# Substitutions in an antibody Fv against an ASCH domain

A helical arginine, with a long stem for packing and a charged tip for pairing, marks this site on an ASCH domain-containing protein from Pseudomonadota.

Target sequence: MMGSIDDFWLRCRARLAPDDPGDRYRVRRIGNAQKLSESLLGLIISGEKTGLFSNPDEILPRPTAAEYFVFTDFGGRPRCAVRLLEARLIRFADVGPGETACESPAARDVTAWREIHGGYWRRMREAEGGSFSEDMLLLFQRFEVIYAEPPPAG

Starting antibody Fv: VH: EVQLVESGGGLVQPGGSLRLSCAASGFKVLLAILHWVRQAPGKGLEWVASIWEAYKITSYADSVKGRFTISADTSKNTAYLQMNSLRAEDTAVYYCARGKDPFWYGSGALAYWGQGTLVTVSS VL: DIQMTQSPSSLSASVGDRVTITCRASQSIDNELAWYQQKPGKAPKLLIYSASTLQSGVPSRFSGSRSGTDFTLTISSLQPEDFATYYCQQGYNGDFEGTFGQGTKVEIK

The predicted pose of the binder on its target:
């Protein structure tokens, strides 16, 4: 798997010469199930989804602007590479159209976003014995795709 | 209050077709994962299909792949199960169900169920 | 598909007995397992989710536990209203398939 991701990154660099992004990249899995992962990555690669929200402490050190990520499917296979354009903390309560415009089409409306993401965070807090709060911090990340490959056959 | 109401069941001959409806209230079908679960007379529960329209995700049990199609009409807040090439073993009460966490993919904690609609496939 | 093997297929017990029903998953499903009660002519009722968490309104005599891919529903002191069929169901967040165990019919002696 890591060897496969390193090979993916080398193909990315070869494709982007002379604008070579260099040796440094980080890895993020997209989606918490394979079918959801395929749907979300499809939207990312097509340009319909240009941002995401995460737990600020999910990946440390926290992602920052100008960093490169390889996005993988649920099984860990590399699918695309992105450059982060923006990464900032935001309260759940403060998320508005400016942020949700970057989301999947179904989640671009703030009310729909709050239902989907609120439901996700409530489940996560319940599993940890806690409770959801409107004041909780999220990490908003906006990105651009710099390289992509179709999923492997079979 | 969350409610699911199935309709469209009835008697149909083998090889025939039937479309079931699941009218939802108290939540938006667009945003939630909905499931069809069936139960043949005197038998256990069998998951049939699921849809998450917001992400264009559908899933089917092997026993119905290629014959059944799950869909949604978000303007009517209704999900559908189109059943083609019906067989005697498709005879069952068909339930529409939603999870406790309607936005978490893969959750099987089905907290909300309709009353069921009977489909009988017989000559 | 993930297979759920549920045992026993039926049992008879007296009011007050401790009843144990088991369900085995064919592969890891983490804690993504639910238990249901179904009475004749009714839709199933959710009892337990996430392997061990009691659904609101369910009596505390019901409990669930996990050991690897083995899951257990326990009724600590069987009551007359517990006559029903019980099902487990996996909701694993990999490739979703929503499979149920074959059911356990609990009869009161």
């Amino acid at each position: 798997m890591m060897g496969s991701i390193d090979d993916f990154w080398l193909r990315c660099r070869a494709r982007l010469a002379p604008d070579d992004p260099g040796d440094r990249y980080r890895v993020r899995r997209i989606g918490n199930a394979q079918k959801l992962s395929e749907s979300l990555l499809g939207l990312i690669i097509s340009g319909e989804k240009t941002g995401l929200f995460s737990n600020p402490d999910e990946i440390l050190p926290r992602p920052t602007a100008a960093e490169y990520f390889v996005f993988t499917d649920f099984g860990g296979r590399p699918r695309c590479a992105v450059r982060l354009l923006e990464a900032r903390l935001i309260r759940f309560a403060d998320v508005g159209p400016g942020e949700t415009a970057c989301e999947s089409p179904a989640a671009r409306d703030v009310t729909a976003w709050r239902e989907i993401h609120g439901g996700y965070w409530r489940r996560m807090r319940e599993a940890e014995g806690g409770s959801f709060s409107e004041d909780m911090l999220l990490l908003f990340q906006r990105f651009e795709v710099i390289y992509a490959e179709p999923p492997p056959a079979g | 209050e969350v409610q699911l109401v199935e309709s469209g069941g009835g008697l149909v001959q083998p090889g025939g077709s039937l479309r079931l409806s699941c009218a939802a209230s108290g939540f938006k079908v667009l945003l939630a994962i909905l499931h069809w679960v069936r139960q043949a007379p005197g038998k256990g529960l069998e998951w049939v299909a699921s849809i998450w329209e917001a992400y264009k995700i559908t899933s089917y049990a092997d026993s119905v792949k290629g014959r059944f199609t799950i869909s949604a009409d978000t303007s009517k807040n209704t999900a559908y199960l189109q059943m083609n090439s019906l067989r005697a073993e498709d005879t069952a009460v068909y339930y529409c169900a939603r999870g406790k966490d309607p936005f978490w993919y893969g959750s099987g904690a089905l907290a909300y169920w309709g009353q069921g609609t009977l489909v009988t496939v017989s000559s | 598909d993930i297979q759920m093997t549920q045992s026993p297929s039926s049992l008879s017990a007296s009011v007050g007995d401790r009843v144990t029903i088991t369900c085995r998953a064919s592969q890891s499903i983490d804690n993504e397992l639910a238990w249901y009660q179904q009475k004749p002519g009714k839709a199933p009722k959710l009892l337990i989710y996430s392997a061990s968490t009691l659904q609101s309104g369910v009596p505390s005599r019901f409990s669930g536990s996990r050991s690897g891919t083995d899951f257990t529903l326990t009724i600590s002191s069987l009551q007359p209203e517990d006559f029903a069929t019980y099902y487990c169901q996996q909701g694993y967040n990999g490739d979703f398939e929503g499979t149920f165990g074959q059911g356990t019919k609990v009869e009161i002696k």

Residues are numbered sequentially along each chain. Every structure and effect described here is computed rather than measured.

The arginine is target R123, which meets heavy-chain W104 and light-chain E32. The site also includes helical stretches around target L36 and I116. Each trial alters the working design, meaning the best so far, and is compared with it.

## Trial 1: heavy-chain L31Y/Y55N/F103W

Problem: Is tighter or looser binding predicted after heavy-chain L31Y/Y55N/F103W?

Solution: Much looser. Originally, L31 in CDR-H1 packs against target A112 and E115, and F103 in CDR-H3 against E115 and I116. Y55 in CDR-H2 covers target L36 and L40 and makes a backbone hydrogen bond with S39. The variant has no reliable pose. Crowding and the loss of a ring are plausible causes, but no single substitution can be blamed.

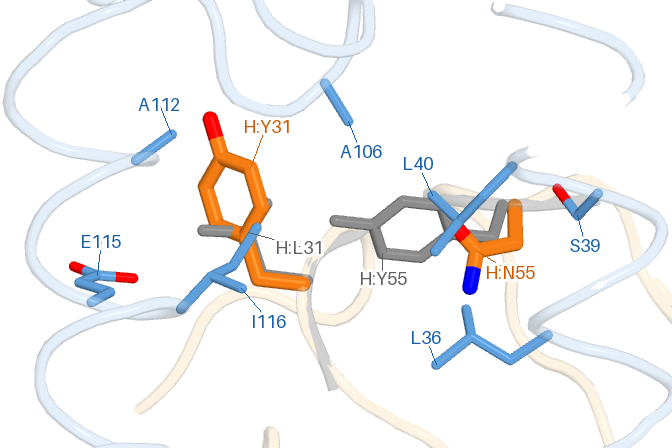
Heavy-chain Y55N and L31Y are overlaid on the earlier pose near target L36, L40 and A112, with old side chains gray, new ones orange and target residues blue. In every panel, a dashed line is a polar contact in that particular model; a bond that most other predictions lack is treated as absent in the text.

## Trial 2: heavy-chain W104L

Problem: Does heavy-chain W104L improve predicted recognition of the target?

Solution: No, recognition worsens sharply. The CDR-H3 tryptophan lies against target Y120 and R123, and with leucine the complex cannot be placed confidently. A broad aromatic face probably suits these neighbours better than a small branched side chain.

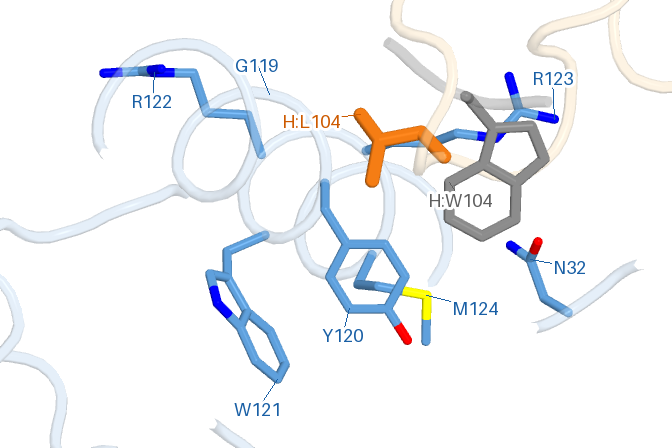
Heavy-chain W104L is overlaid on the earlier pose beside target Y120, R123 and M124.

## Trial 3: heavy-chain T58L

Problem: In the computational model, does heavy-chain T58L tighten or loosen the complex?

Solution: It loosens the complex. This CDR-H2 position keeps its backbone hydrogen bond with target K35. Elsewhere, heavy-chain L31 reaches target I116, while light-chain E32 loses its salt bridge with R123. The cost appears indirect, perhaps through a shift in the loop.

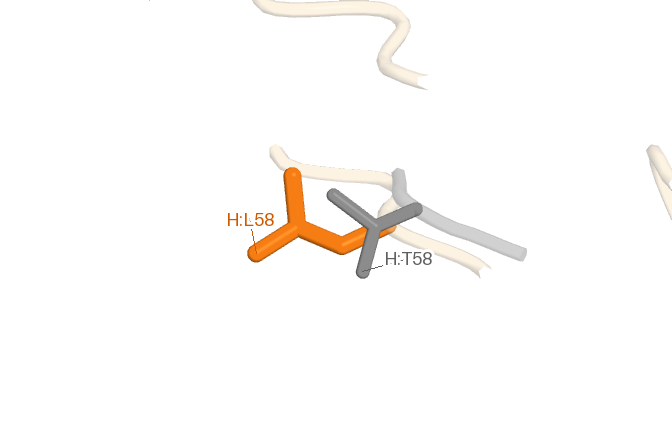
Heavy-chain T58L is shown with no target residue near enough to draw.

## Trial 4: heavy-chain I57M

Problem: Is binding expected to be tighter or looser after heavy-chain I57M?

Solution: Far looser. I57 in CDR-H2 nestles against target K35, L36 and S39, whereas methionine yields no dependable pose. Both are hydrophobic, so the compact, branched shape of isoleucine may be what matters.

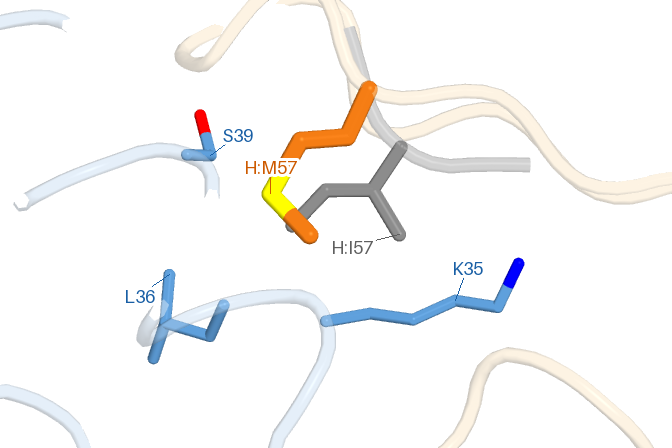
Heavy-chain I57M appears beside target K35, L36 and S39.

## Trial 5: light-chain Y49F

Problem: Does light-chain Y49F confer better modelled recognition?

Solution: No, recognition worsens. Neither residue at this framework position holds a steady target contact. Yet heavy-chain F103 trades target E115 for Y120, W104 loses Y120, L31 gains I116, and light-chain E32 separates from R123. The missing hydroxyl may normally help position CDR-H3.

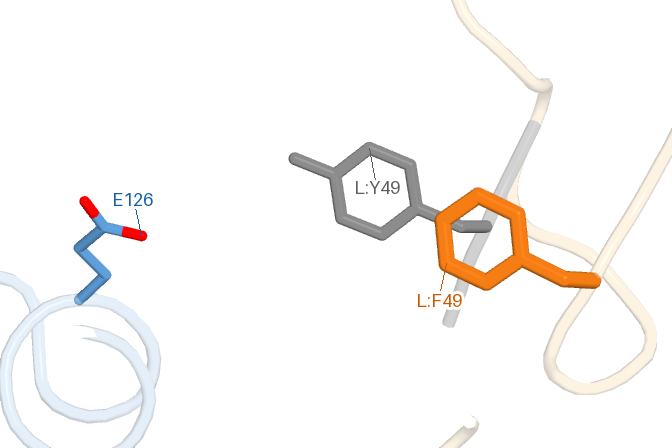
Light-chain Y49F is shown with target E126.

## Trial 6: heavy-chain S107E

Problem: In the model, does heavy-chain S107E tighten or loosen the complex?

Solution: It tightens the complex. The CDR-H3 serine only grazes target R123, but the longer, negatively charged glutamate forms a salt bridge with it. That pairing seems to outweigh the new proximity of positively charged heavy-chain K100 to the arginine. S107E joins the working design.

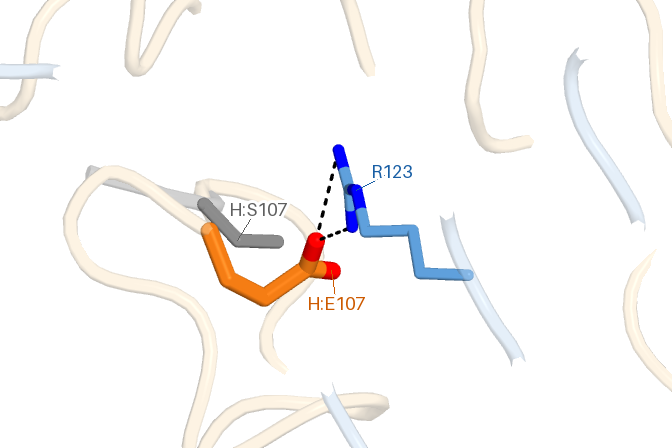
Heavy-chain S107E is shown beside target R123.

## Trial 7: heavy-chain W104L/Y105F and light-chain G94E

Problem: Tighter or looser predicted binding after heavy-chain W104L/Y105F with light-chain G94E?

Solution: Much looser. In the working design, W104 packs against target Y120, R123 and M124; leucine exchanges M124 for G119. Y105, also in CDR-H3, spans target A33, K35 and L36, while phenylalanine retains only L36. In CDR-L3, where glycine has no steady contact, E94 brushes target A33 and Q34. Poorer packing may explain the drop, though the individual effects are unresolved.

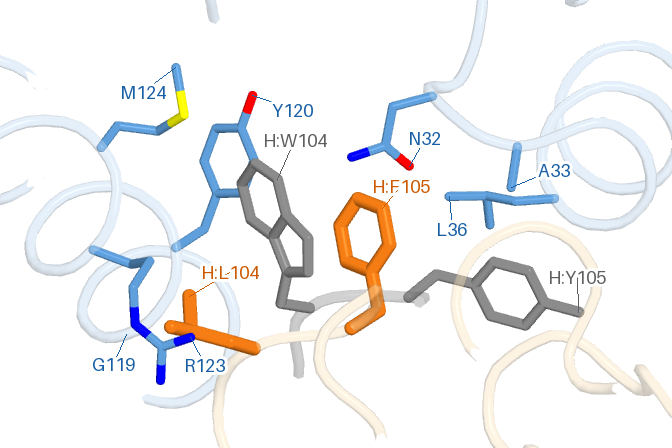
Heavy-chain W104L/Y105F appears among target A33, L36, Y120, R123 and M124.

## Trial 8: light-chain G94E

Problem: Does light-chain G94E alone improve predicted recognition?

Solution: No, recognition falls steeply. Glutamate makes only glancing contact with target A33, Q34 and K35. Heavy-chain Y105 loses A33 and K35, and K100 moves away from R123. Replacing a flexible glycine may disturb the neighbouring packing while offering little in return.

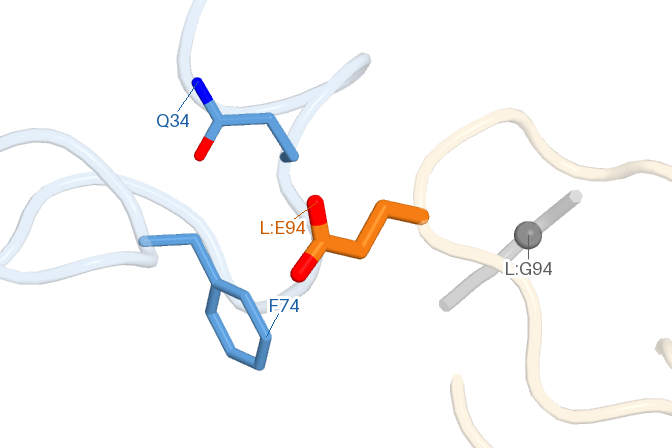
Light-chain G94E is shown near target Q34 and F74, with the old binder overlaid on the new pose.

## Trial 9: light-chain D95N

Problem: Does light-chain D95N tighten or loosen the computed complex?

Solution: It loosens the complex greatly. This CDR-L3 position loses its negative charge but has no steady target contact before or after. Heavy-chain K100 leaves the vicinity of target R123, which should if anything help, so the contacts do not explain the result.

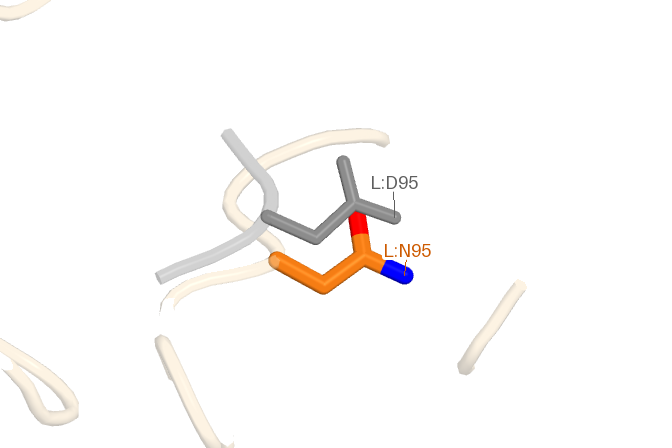
Light-chain D95N is shown with no target residue in drawing range.

## Trial 10: heavy-chain D101E and light-chain N93S/G94E

Problem: Is tighter or looser binding predicted after heavy-chain D101E with light-chain N93S/G94E?

Solution: Looser. D101 in CDR-H3 packs against target R123 and forms a salt bridge with it; the longer glutamate pairs with R122 instead. Heavy-chain K100 also leaves R123. In CDR-L3, N93S gives up contact with target F74, while E94 packs against A33 and Q34 and hydrogen-bonds to the backbone of Q34 and K35. These gains apparently fail to offset the losses, and no substitution is singled out.

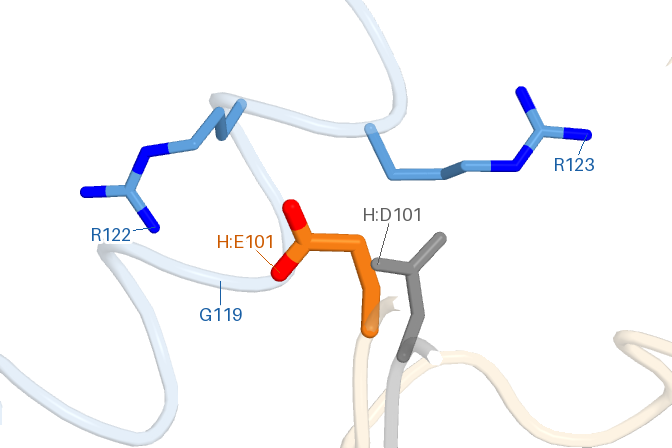
Heavy-chain D101E appears with target G119, R122 and R123.

## Trial 11: heavy-chain W104L

Problem: With E107 in place, does heavy-chain W104L improve modelled recognition?

Solution: No, recognition is far worse. Tryptophan covers target Y120, R123 and M124, while leucine again leaves the pose uncertain. The added glutamate does not seem to compensate for the missing ring.

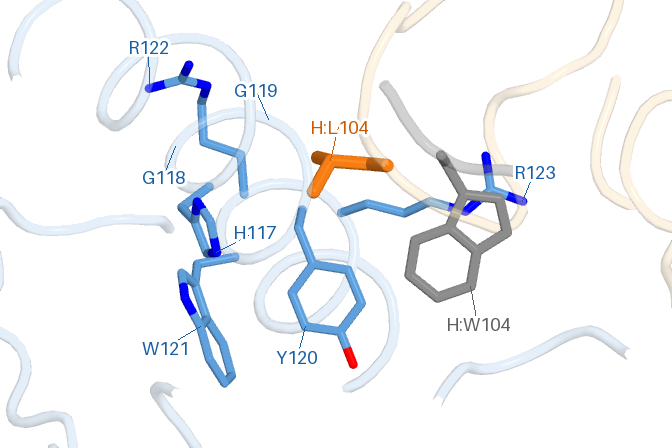
Heavy-chain W104L is overlaid on the earlier pose near target G119, Y120 and R123.

## Trial 12: heavy-chain L31F

Problem: In the model, does heavy-chain L31F tighten or loosen the complex?

Solution: It loosens the complex severely. Leucine rests against target A112 and E115, but phenylalanine gives no trustworthy pose. A rigid ring may be too bulky here, which would also fit the tyrosine in trial 1.

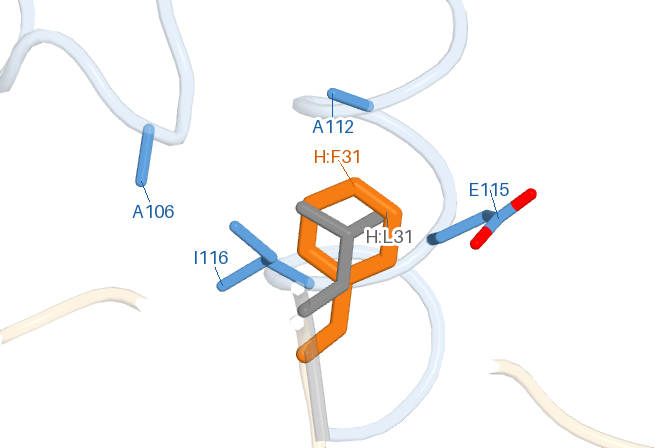
Heavy-chain L31F is shown near target A112, E115 and I116.

## Trial 13: heavy-chain W104E

Problem: Tighter or looser expected binding after heavy-chain W104E?

Solution: Looser. Packing against target Y120, R123 and M124 gives way to a salt bridge with R123, plus packing and a hydrogen bond with N32. Heavy-chain E107 and light-chain E32 lose their bridges to R123, and heavy-chain K100 moves away. The polar contacts may explain why glutamate costs less than leucine, but it appears to displace other acids while sacrificing the aromatic surface.

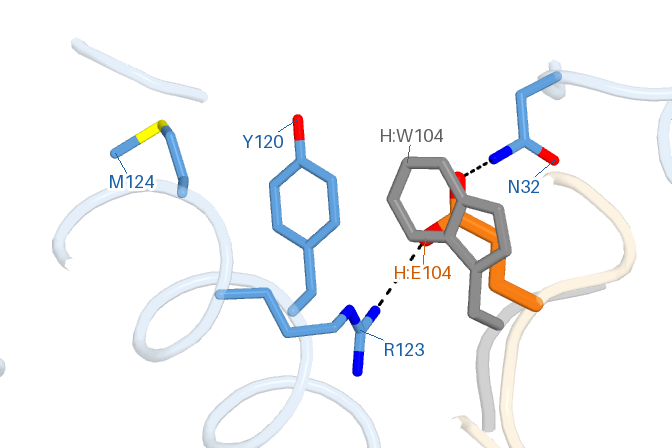
Heavy-chain W104E appears among target N32, Y120, R123 and M124.

## Trial 14: heavy-chain K28R

Problem: Does heavy-chain K28R confer improved predicted recognition?

Solution: Yes, recognition improves. The CDR-H1 lysine has no steady partner, whereas arginine forms a salt bridge with target E115. The charge is unchanged, so arginine's reach and broad, hydrogen-bonding tip are likely responsible. Heavy-chain K100 also withdraws from target R123. K28R is carried forward alongside S107E.

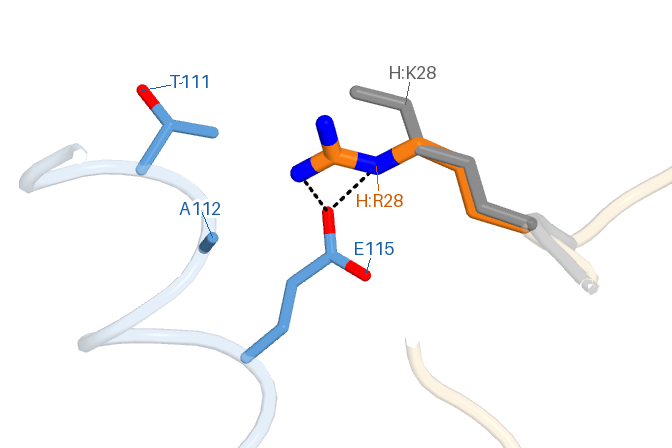
Heavy-chain K28R is shown with target T111, A112 and E115.

## Trial 15: heavy-chain W104L

Problem: With R28 also present, does heavy-chain W104L tighten or loosen the modelled complex?

Solution: It loosens the complex greatly. Where tryptophan spans target Y120, R123 and M124, leucine only skims R123. Heavy-chain Y55 loses target S104, Y105 loses K35, and light-chain E32 loses its bridge to R123, although light-chain D95 now meets K35. The tryptophan may help seat the whole interface.

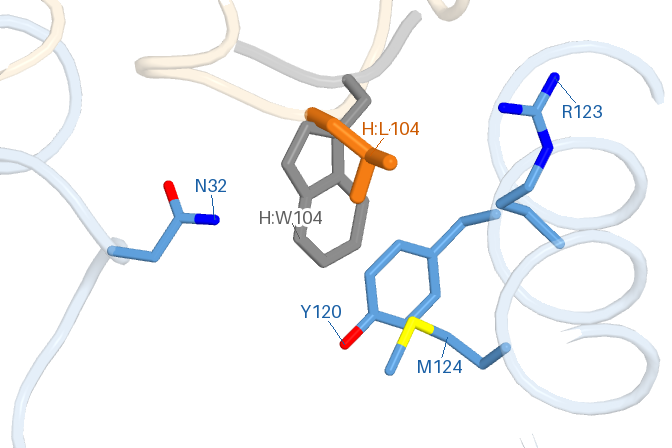
Heavy-chain W104L is shown beside target N32, Y120, R123 and M124.

## Trial 16: heavy-chain L30A and light-chain G94E/D95N

Problem: Is tighter or looser binding predicted after heavy-chain L30A with light-chain G94E/D95N?

Solution: Tighter. E94 packs against target A33, a contact glycine lacks, and heavy-chain K100 returns near R123. Neither position 30 in CDR-H1 nor position 95 in CDR-L3 steadily touches the target, before or after. G94E and D95N each fare far worse alone, before K28R is added, so context appears to matter. The contacts explain little, and no single substitution earns the credit. All three enter the working design.

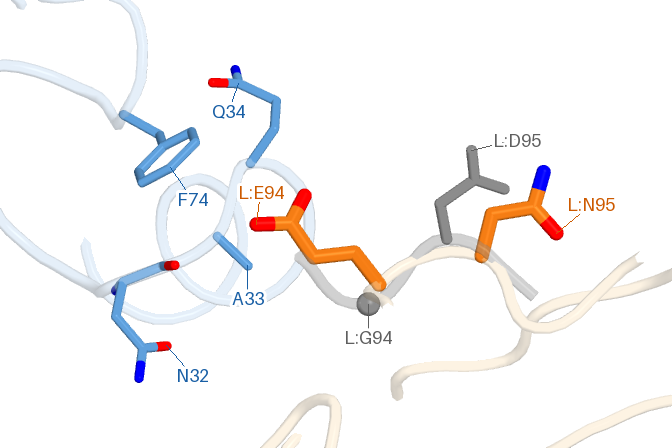
Light-chain G94E/D95N appears near target N32, A33, Q34 and F74.

## The resulting design

The best design overall carries heavy-chain K28R/L30A/S107E and light-chain G94E/D95N. It is predicted to bind far better than the start, with a confidently modelled interface.

Final sequence: VH: EVQLVESGGGLVQPGGSLRLSCAASGFRVALAILHWVRQAPGKGLEWVASIWEAYKITSYADSVKGRFTISADTSKNTAYLQMNSLRAEDTAVYYCARGKDPFWYGEGALAYWGQGTLVTVSS VL: DIQMTQSPSSLSASVGDRVTITCRASQSIDNELAWYQQKPGKAPKLLIYSASTLQSGVPSRFSGSRSGTDFTLTISSLQPEDFATYYCQQGYNENFEGTFGQGTKVEIK

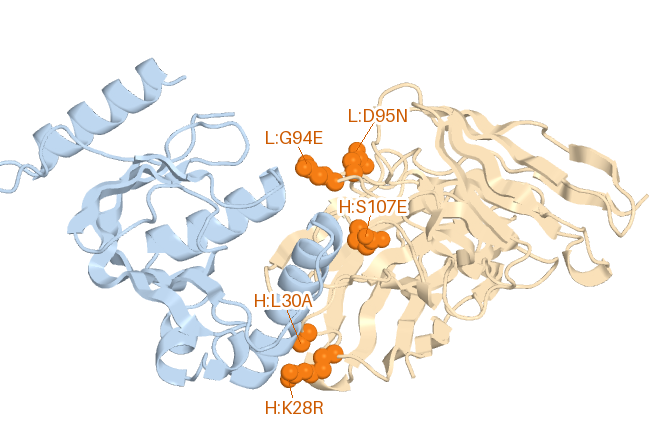
The whole final complex shows the target in pale blue, the binder in pale orange and side chains that differ from the start as orange spheres.

## What this target wants from a binder

Around target R123, the predictions favor acids and a large aromatic ring together. Heavy-chain D101 and E107 and light-chain E32 supply the charge, while heavy-chain W104 covers Y120, R123 and M124. Neither leucine nor glutamate matches that tryptophan.

Along target A112, E115 and I116, they favor a moderately sized aliphatic residue at heavy-chain position 31, with F103 packing alongside and an arginine at 28 to pair with E115.

Around target L36, they favor the branched heavy-chain I57, within a cluster that includes the aromatic W52, Y55 and Y105. Backbone hydrogen bonds involving heavy-chain Y55 and T58 add ties to target S39 and K35.

The predictions argue against a ring at heavy-chain 31, methionine at 57, leucine at 58 and phenylalanine at light-chain 49. They support light-chain G94E/D95N only together, in a design that also carries heavy-chain K28R/L30A. Even conservative substitutions away from direct contact can weaken the modelled complex.